Side-chain swaps in a minibinder against cyclin-dependent kinase inhibitor 3

The target was cyclin-dependent kinase inhibitor 3, a phosphatase that acts on the cell-cycle kinase CDK2. Its site lay mainly on two helices near the C-terminus and the loop between them.

Target sequence: MKPPSSLQTSEFDSSDEEPIEDEQTPIQISWLPLSRVNCSQFLGLCALPGCKFKNVRRNIQKDTEELKSYGIQDIFVFCTRGELSKYRVPNLLDLYHQYGIITHHHPIPDGGTPDIASCCEIMEELAICLKNNRKTLIHCYGGLGRSCLVAACLLLYLSDTVSPQQAIDSLRDLRGSGAIQTIKQYNYLHEFRDKLAAHLSSRDSLSRSVSR

Starting binder sequence: MIKTEYFKDKKSLNKRIEELFKLYKEALDNGISDDEDAYYQIPFEFYPKGSDDKVYGIIFPDPSQ

Predicted complex (target, then binder):
């Protein structure tokens, strides 16, 4: 027996927030297990909430409520603000904030890669979320390319023994054959550890020079 | 040129994806192209009309160009 819907309408006080559809399908989240990198947590990946799917526009309010109901505490967003406007969700980050979700906005160009300093920041923020057992989600537009790139970088960041190909294969198993989309993204993953090591070495050297 | 190829299973598709990334890297390294943004892949899958068997495909720029 489902509860009566009248109990839910007393919490709904805005005349502007009518449901667009009678019912929409749940948000599809893929949960990447981190057990192979000795972490008991999972990382969630999904497509951009509130967007068109199969020619039907999703309700952004319902999508965000669903994310909250799953216990999502932190969201990393890789869309640019221009993309959020283009896909008619310009207020998405404000909506996350209204629901008490901590938002980490790290724009990455579509089909592209973050610069290594930006990627290092993303890795450090993700690692903090995981260390604190926070339920964490990442997304871009399709929940492929950019999101799968970042997730693969995380596998390489948390473990010395996972190869770039193993990371790619893990994301293809999770999100499909299109998980890594461009040669730029593919090469980035194969070069990631070397670029990160060089970045961290340069960062330490600069820090020592300004300490005087 | 944009090409399309078809495969009977996901394993064959994924193997071809890896071959294409290697060819794209060679094309960039050998100077056939200097545009890293020119090389991408669009895999897809579908059920042909009247068939219970899924077909896998990929749309991609020809790396020899």
């Amino acid at each position: 027996m489902k509860p009566p819907s009248s109990l839910q309408t007393s919490e709904f006080d805005s005349s502007d927030e009518e449901p667009i559809e009678d019912e929409q399908t749940p948000i599809q989240i893929s949960w990447l297990p981190l057990s192979r990198v000795n972490c008991s947590q999972f990382l969630g990946l999904c497509a951009l909430p509130g967007c068109k799917f199969k020619n039907v526009r999703r309700n952004i309010q319902k999508d965000t409520e669903e994310l909250k109901s799953y216990g999502i505490q932190d969201i990393f967003v890789f869309c640019t603000r221009g993309e959020l406007s283009k896909y008619r969700v310009p207020n998405l980050l404000d909506l996350y904030h209204q629901y008490g979700i901590i938002t980490h906005h790290h724009p990455i160009p579509d089909g592209g890669t973050p610069d290594i300093a930006s990627c290092c920041e993303i890795m450090e923020e993700l690692a903090i979320c995981l260390k604190n057992n926070r339920k964490t989600l990442i997304h871009c537009y399709g929940g492929l390319g950019r999101s799968c790139l970042v997730a693969a970088c995380l596998l390489l960041y948390l473990s010395d023994t996972v190869s770039p190909q193993q990371a790619i294969d893990s994301l293809r198993d999770l999100r499909g054959s299109g998980a890594i989309q461009t040669i730029k993204q593919y090469n980035y993953l194969h070069e990631f550890r070397d670029k990160l090591a060089a970045h961290l070495s340069s960062r330490d050297s600069l820090s020592r020079s300004v300490s005087r | 040129m944009i090409k399309t190829e078809y495969f009977k299973d996901k394993k064959s598709l994924n193997k071809r994806i890896e071959e294409l990334f290697k060819l794209y890297k060679e094309a960039l390294d050998n100077g056939i192209s200097d545009d890293e943004d020119a090389y991408y892949q669009i895999p897809f899958e579908f059920y042909p009309k009247g068939s219970d068997d899924k077909v896998y495909g990929i749309i991609f720029p020809d790396p020899s160009q």

The binder's first helix ran along this site. L13, N14 and I17 met target S177, while E18 formed a salt bridge with target R172 and hydrogen bonds with Q165 and Y186. Binder F21 nestled among target I180, T182, I183 and Y186, and binder Y24 and L28 leaned on I183. A binder loop reached target K184 through E36 and D37, and paired its backbone with the target's at Y39 and Q41.

Each round altered the best design so far, called the working design. All structures and changes in binding described here were predicted by computation, and none was measured.

Round 1 tried F21Y, which was computed to be strongly unfavorable. The phenylalanine had occupied a largely nonpolar patch around target I180, I183 and Y186, and the variant could not be placed reliably on the target. Tyrosine adds only a hydroxyl, so the patch may have had little tolerance for extra length or polarity.

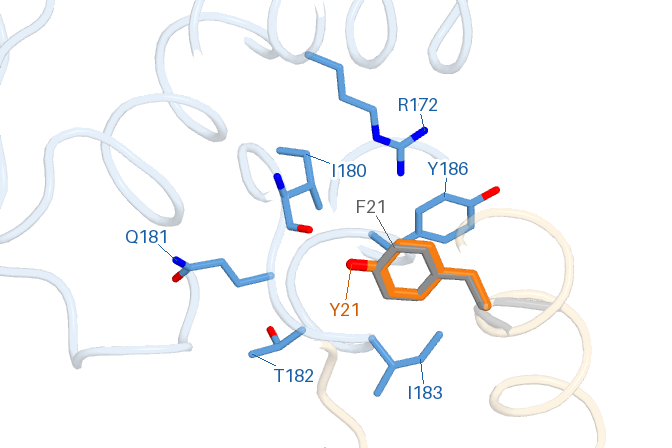
F21Y is overlaid on the earlier pose near target I180, T182, I183 and Y186, with the old side chain gray, the new one orange and target residues blue. Here and below, any dashes link polar atoms that lie close in one sampled model; the discussion ignores those that don't recur across predictions.

Round 2 combined I17V with E18Q and was far inferior by the score. Valine shortened the side chain resting on target S177, and glutamine removed the charge that had paired with R172. No dependable complex emerged, and either swap could have been responsible.

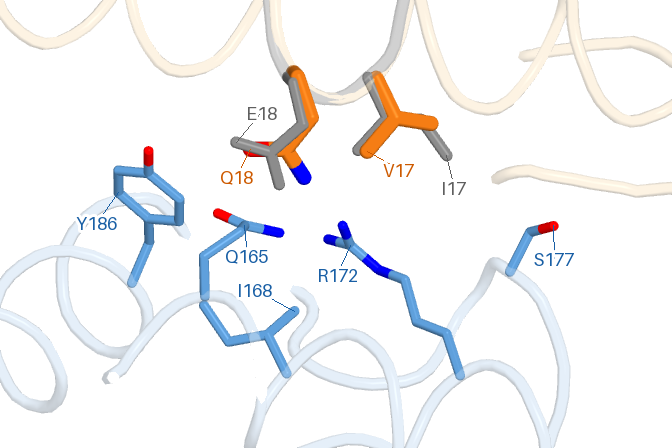
I17V and E18Q are shown with target Q165, R172, S177 and Y186.

In round 3, I17L and D37E together were expected to hurt binding greatly. Both swaps preserved chemical character while changing shape or reach, which might have disturbed the fit against target S177 or the salt bridge to K184. With the binder's position uncertain, neither explanation could be checked.

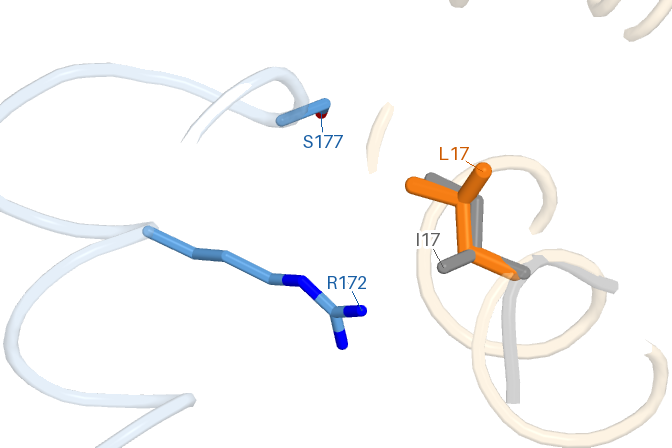
I17L is shown beside target R172 and S177.

The single swap E18S, in round 4, was computed to be highly unfavorable. It gave no trustworthy bound structure. Serine is short and neutral, so it probably could not replace a carboxylate that engaged target R172, Q165 and Y186.

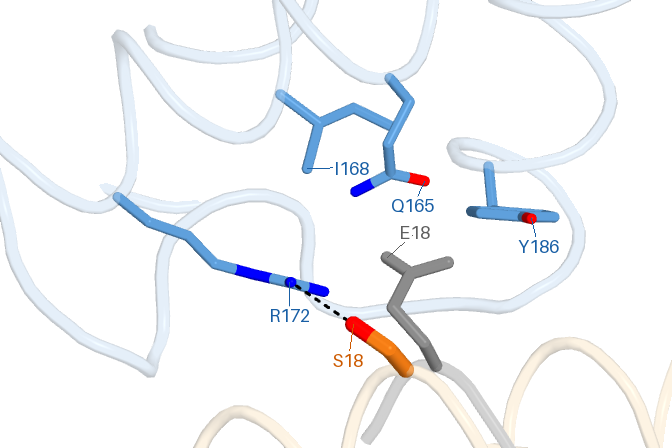
E18S is shown with target Q165, R172 and Y186.

Round 5 paired I17A with F21L, and the result was much inferior by the score. Both swaps removed nonpolar surface from the helix, opposite target S177 and the I183 patch respectively. Lost packing was a plausible cause, although the variant's placement was too uncertain to show it.

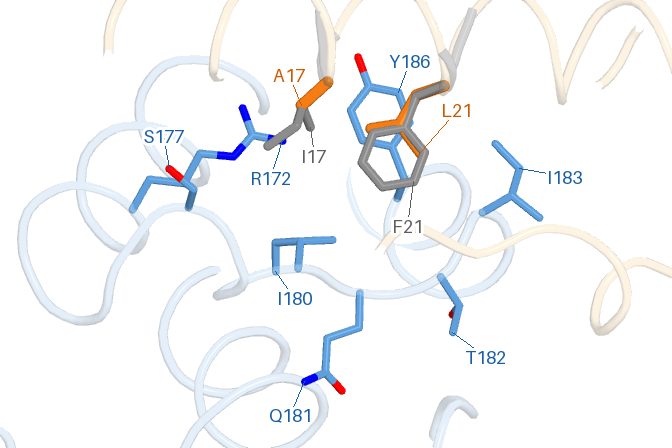
I17A and F21L are overlaid on the earlier pose near target S177, I180, I183 and Y186.

Round 6 introduced Y40H in the binder loop, a swap expected to hurt considerably. The tyrosine had only grazed target Q181 and T182, and histidine grazed T182 alone. Elsewhere, binder Y39 lost its backbone hydrogen bond and packing with target I183, and F21 lost its packing on I180, although binder K10 gained a hydrogen bond to the R172 backbone. Position 40 thus seemed to influence how its neighbors sat.

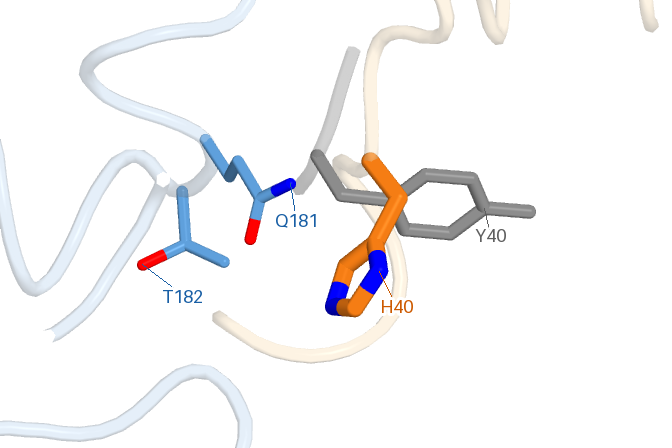
Y40H is shown beside target Q181 and T182.

N14Q and F21E, tried in round 7, were computed to be very unfavorable. The first lengthened a side chain that had hydrogen-bonded to target S177, and the second put a charge where the aromatic ring had been. Burying a charge on nonpolar surface is generally costly, but no reliable complex was available to separate the effects.

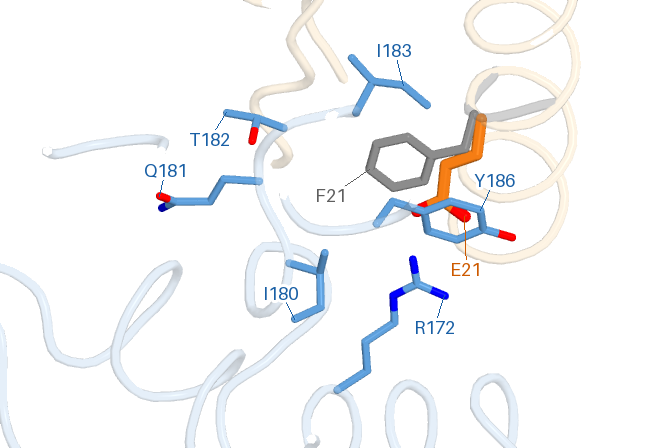
F21E is overlaid on the earlier pose near target I180, T182, I183 and Y186.

Round 8 made E18D and Q41L, and was superior by the score to the starting design. The shorter aspartate kept the salt bridge to target R172 and the hydrogen bond to Q165, but gave up Y186 and lay near the like charge of D169. Leucine retained the backbone hydrogen bond to target Q181. Binder N14 now packed against R172, while binder F21 gained packing and Y40 a hydrogen bond with Q181. The interface may have settled more closely, though neither swap could be credited alone. Both entered the working design.

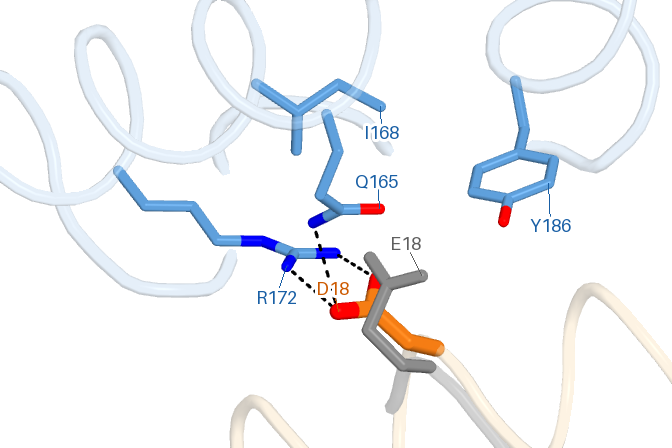
E18D is shown with target Q165, R172 and Y186.

In round 9, K10Q was computed to be about neutral. Glutamine hydrogen-bonded to target S177, which lysine had only brushed. Such a bond may simply replace one to water, and the swap was not kept.

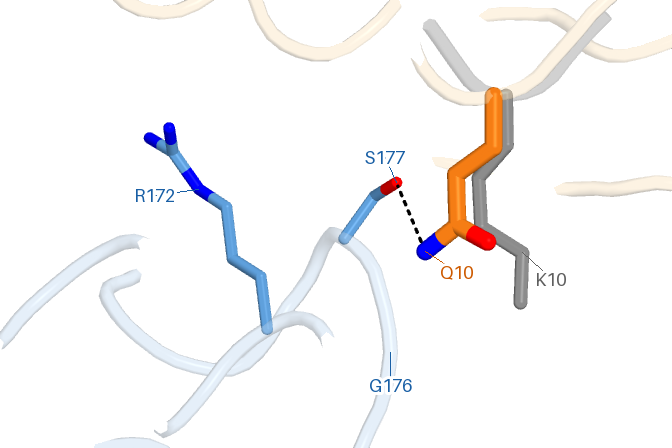
K10Q is shown near target R172, G176 and S177.

Round 10 joined F21Y to L28I, a pair expected to hurt severely. The tyrosine hydrogen-bonded to the backbone of target I180 but no longer packed against I180 or Q181, and the isoleucine only skimmed I183 and N187. In the binder loop, Y39 and Y40 lost their hydrogen bonds to target I183 and Q181. Together with round 1, this suggested that tyrosine fitted position 21 poorly even when it found a polar partner, though L28I may have contributed.

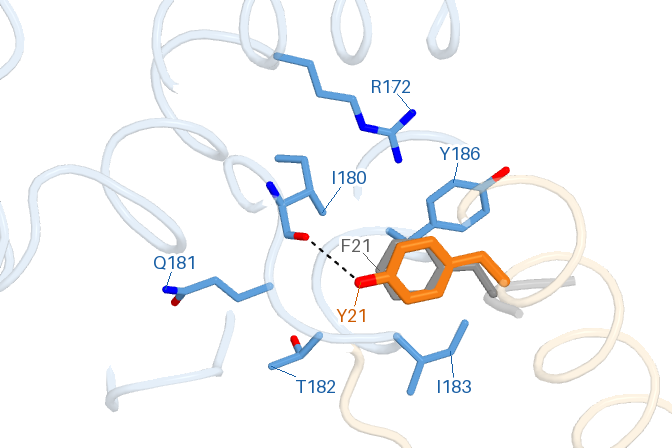
F21Y is shown among target I180, Q181, T182, I183 and Y186.

D29E, in round 11, was roughly level with the working design by the score. Neither acid made a lasting contact with the target from this helix position, which probably explained the indifference. D29 stayed.

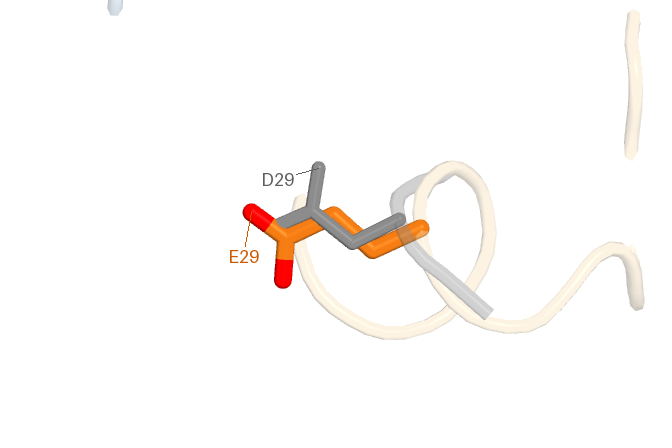
D29E is shown with no target residue near enough to draw.

Round 12 brought D18W and K22I, which were computed to be strongly unfavorable. Tryptophan replaced the acidic partner of target R172 with a bulky neutral ring, whereas the lysine had made only glancing contact with Y186. Losing the acid seemed the likelier cause, but the swaps came together and the binding mode was unresolved.

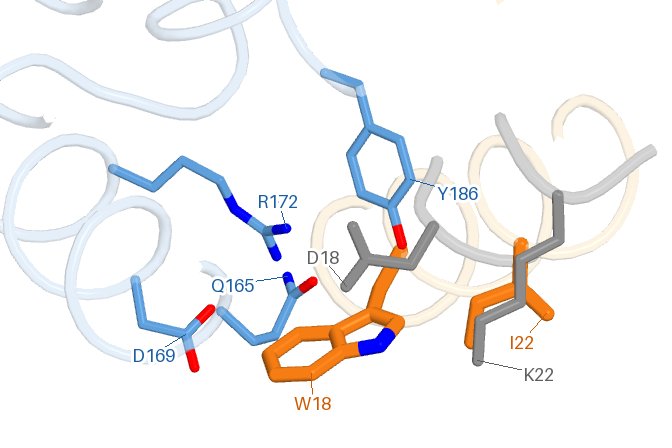
D18W and K22I are shown with target Q165, D169, R172 and Y186.

The swap in round 13, Y40R, was expected to help. Like the tyrosine, arginine hydrogen-bonded to target Q181 and packed against T182, and it added a salt bridge to D110 on another target loop. Its reach and positive charge probably supplied what the shorter, mostly neutral histidine could not. R40 was carried forward.

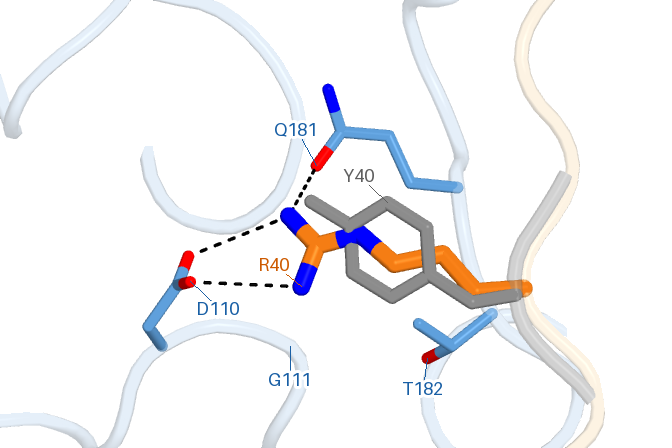
Y40R is shown with target D110, G111, Q181 and T182.

Round 14, with N14S and K22W, was inferior by the score. Asparagine had packed against target R172 and hydrogen-bonded to S177, but serine scarcely reached either. Tryptophan found no stable contact to replace the lysine's faint one with target Y186. The losses at position 14 offered a reasonable explanation, though that swap was never tested alone.

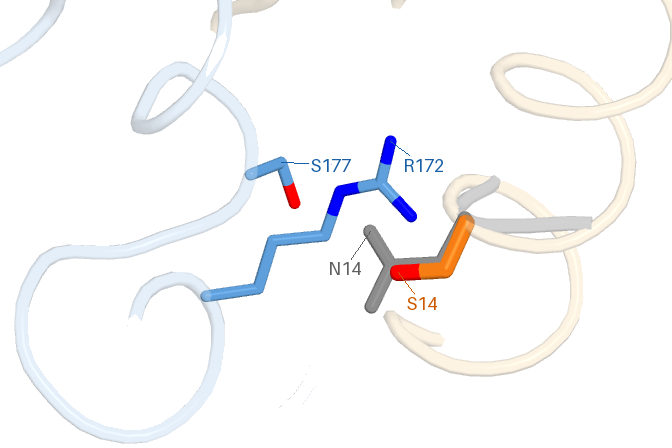
N14S is shown beside target R172 and S177.

In round 15, L13N was expected to make little difference. Packing against target S177 dwindled to a light touch, while binder K10 gained a hydrogen bond to the R172 backbone. These changes may have offset each other, and L13 was retained.

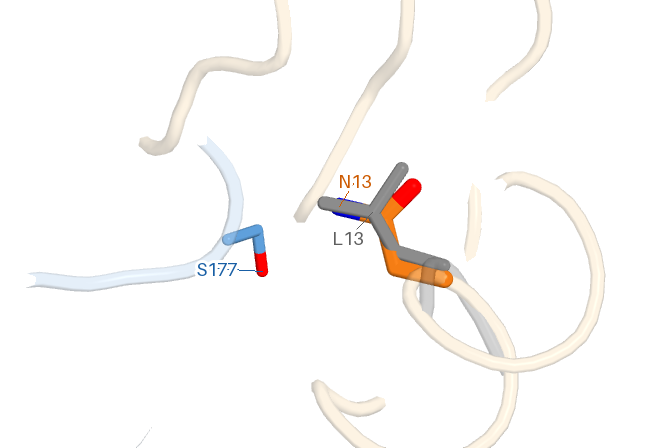
L13N is shown beside target S177.

The best design was the one from round 13, carrying E18D, Y40R and Q41L. It was far superior to the start by the score, and its interface was predicted with confidence.

Final binder sequence: MIKTEYFKDKKSLNKRIDELFKLYKEALDNGISDDEDAYRLIPFEFYPKGSDDKVYGIIFPDPSQ

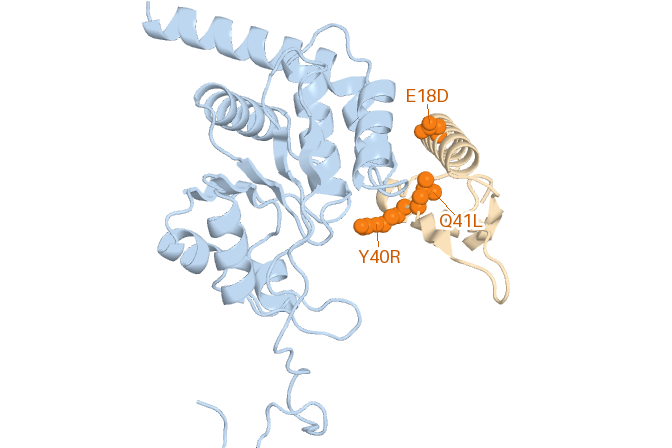
The whole final complex is shown with the target pale blue, the binder pale orange and the side chains changed by E18D, Y40R and Q41L as orange spheres.

For this target, the predictions favored a binder helix with phenylalanine at 21 against the patch of target I180, I183 and Y186, and an acid at 18 facing R172 and Q165. The best design also kept asparagine at 14 and isoleucine at 17 beside target S177, although these were changed only in paired swaps. In the binder loop, the predictions favored arginine at 40 reaching target D110, flanked by backbone hydrogen bonds from 39 and 41 to I183 and Q181, with D37 still paired to K184. Aspartate at 18 and leucine at 41 were supported only as a pair. Swaps at binder positions 10, 13 and 29 mattered little. The changes to avoid, by these predictions, were replacing F21, removing the charge at 18, and loosening the loop's backbone pairing, even in exchange for a new hydrogen bond elsewhere.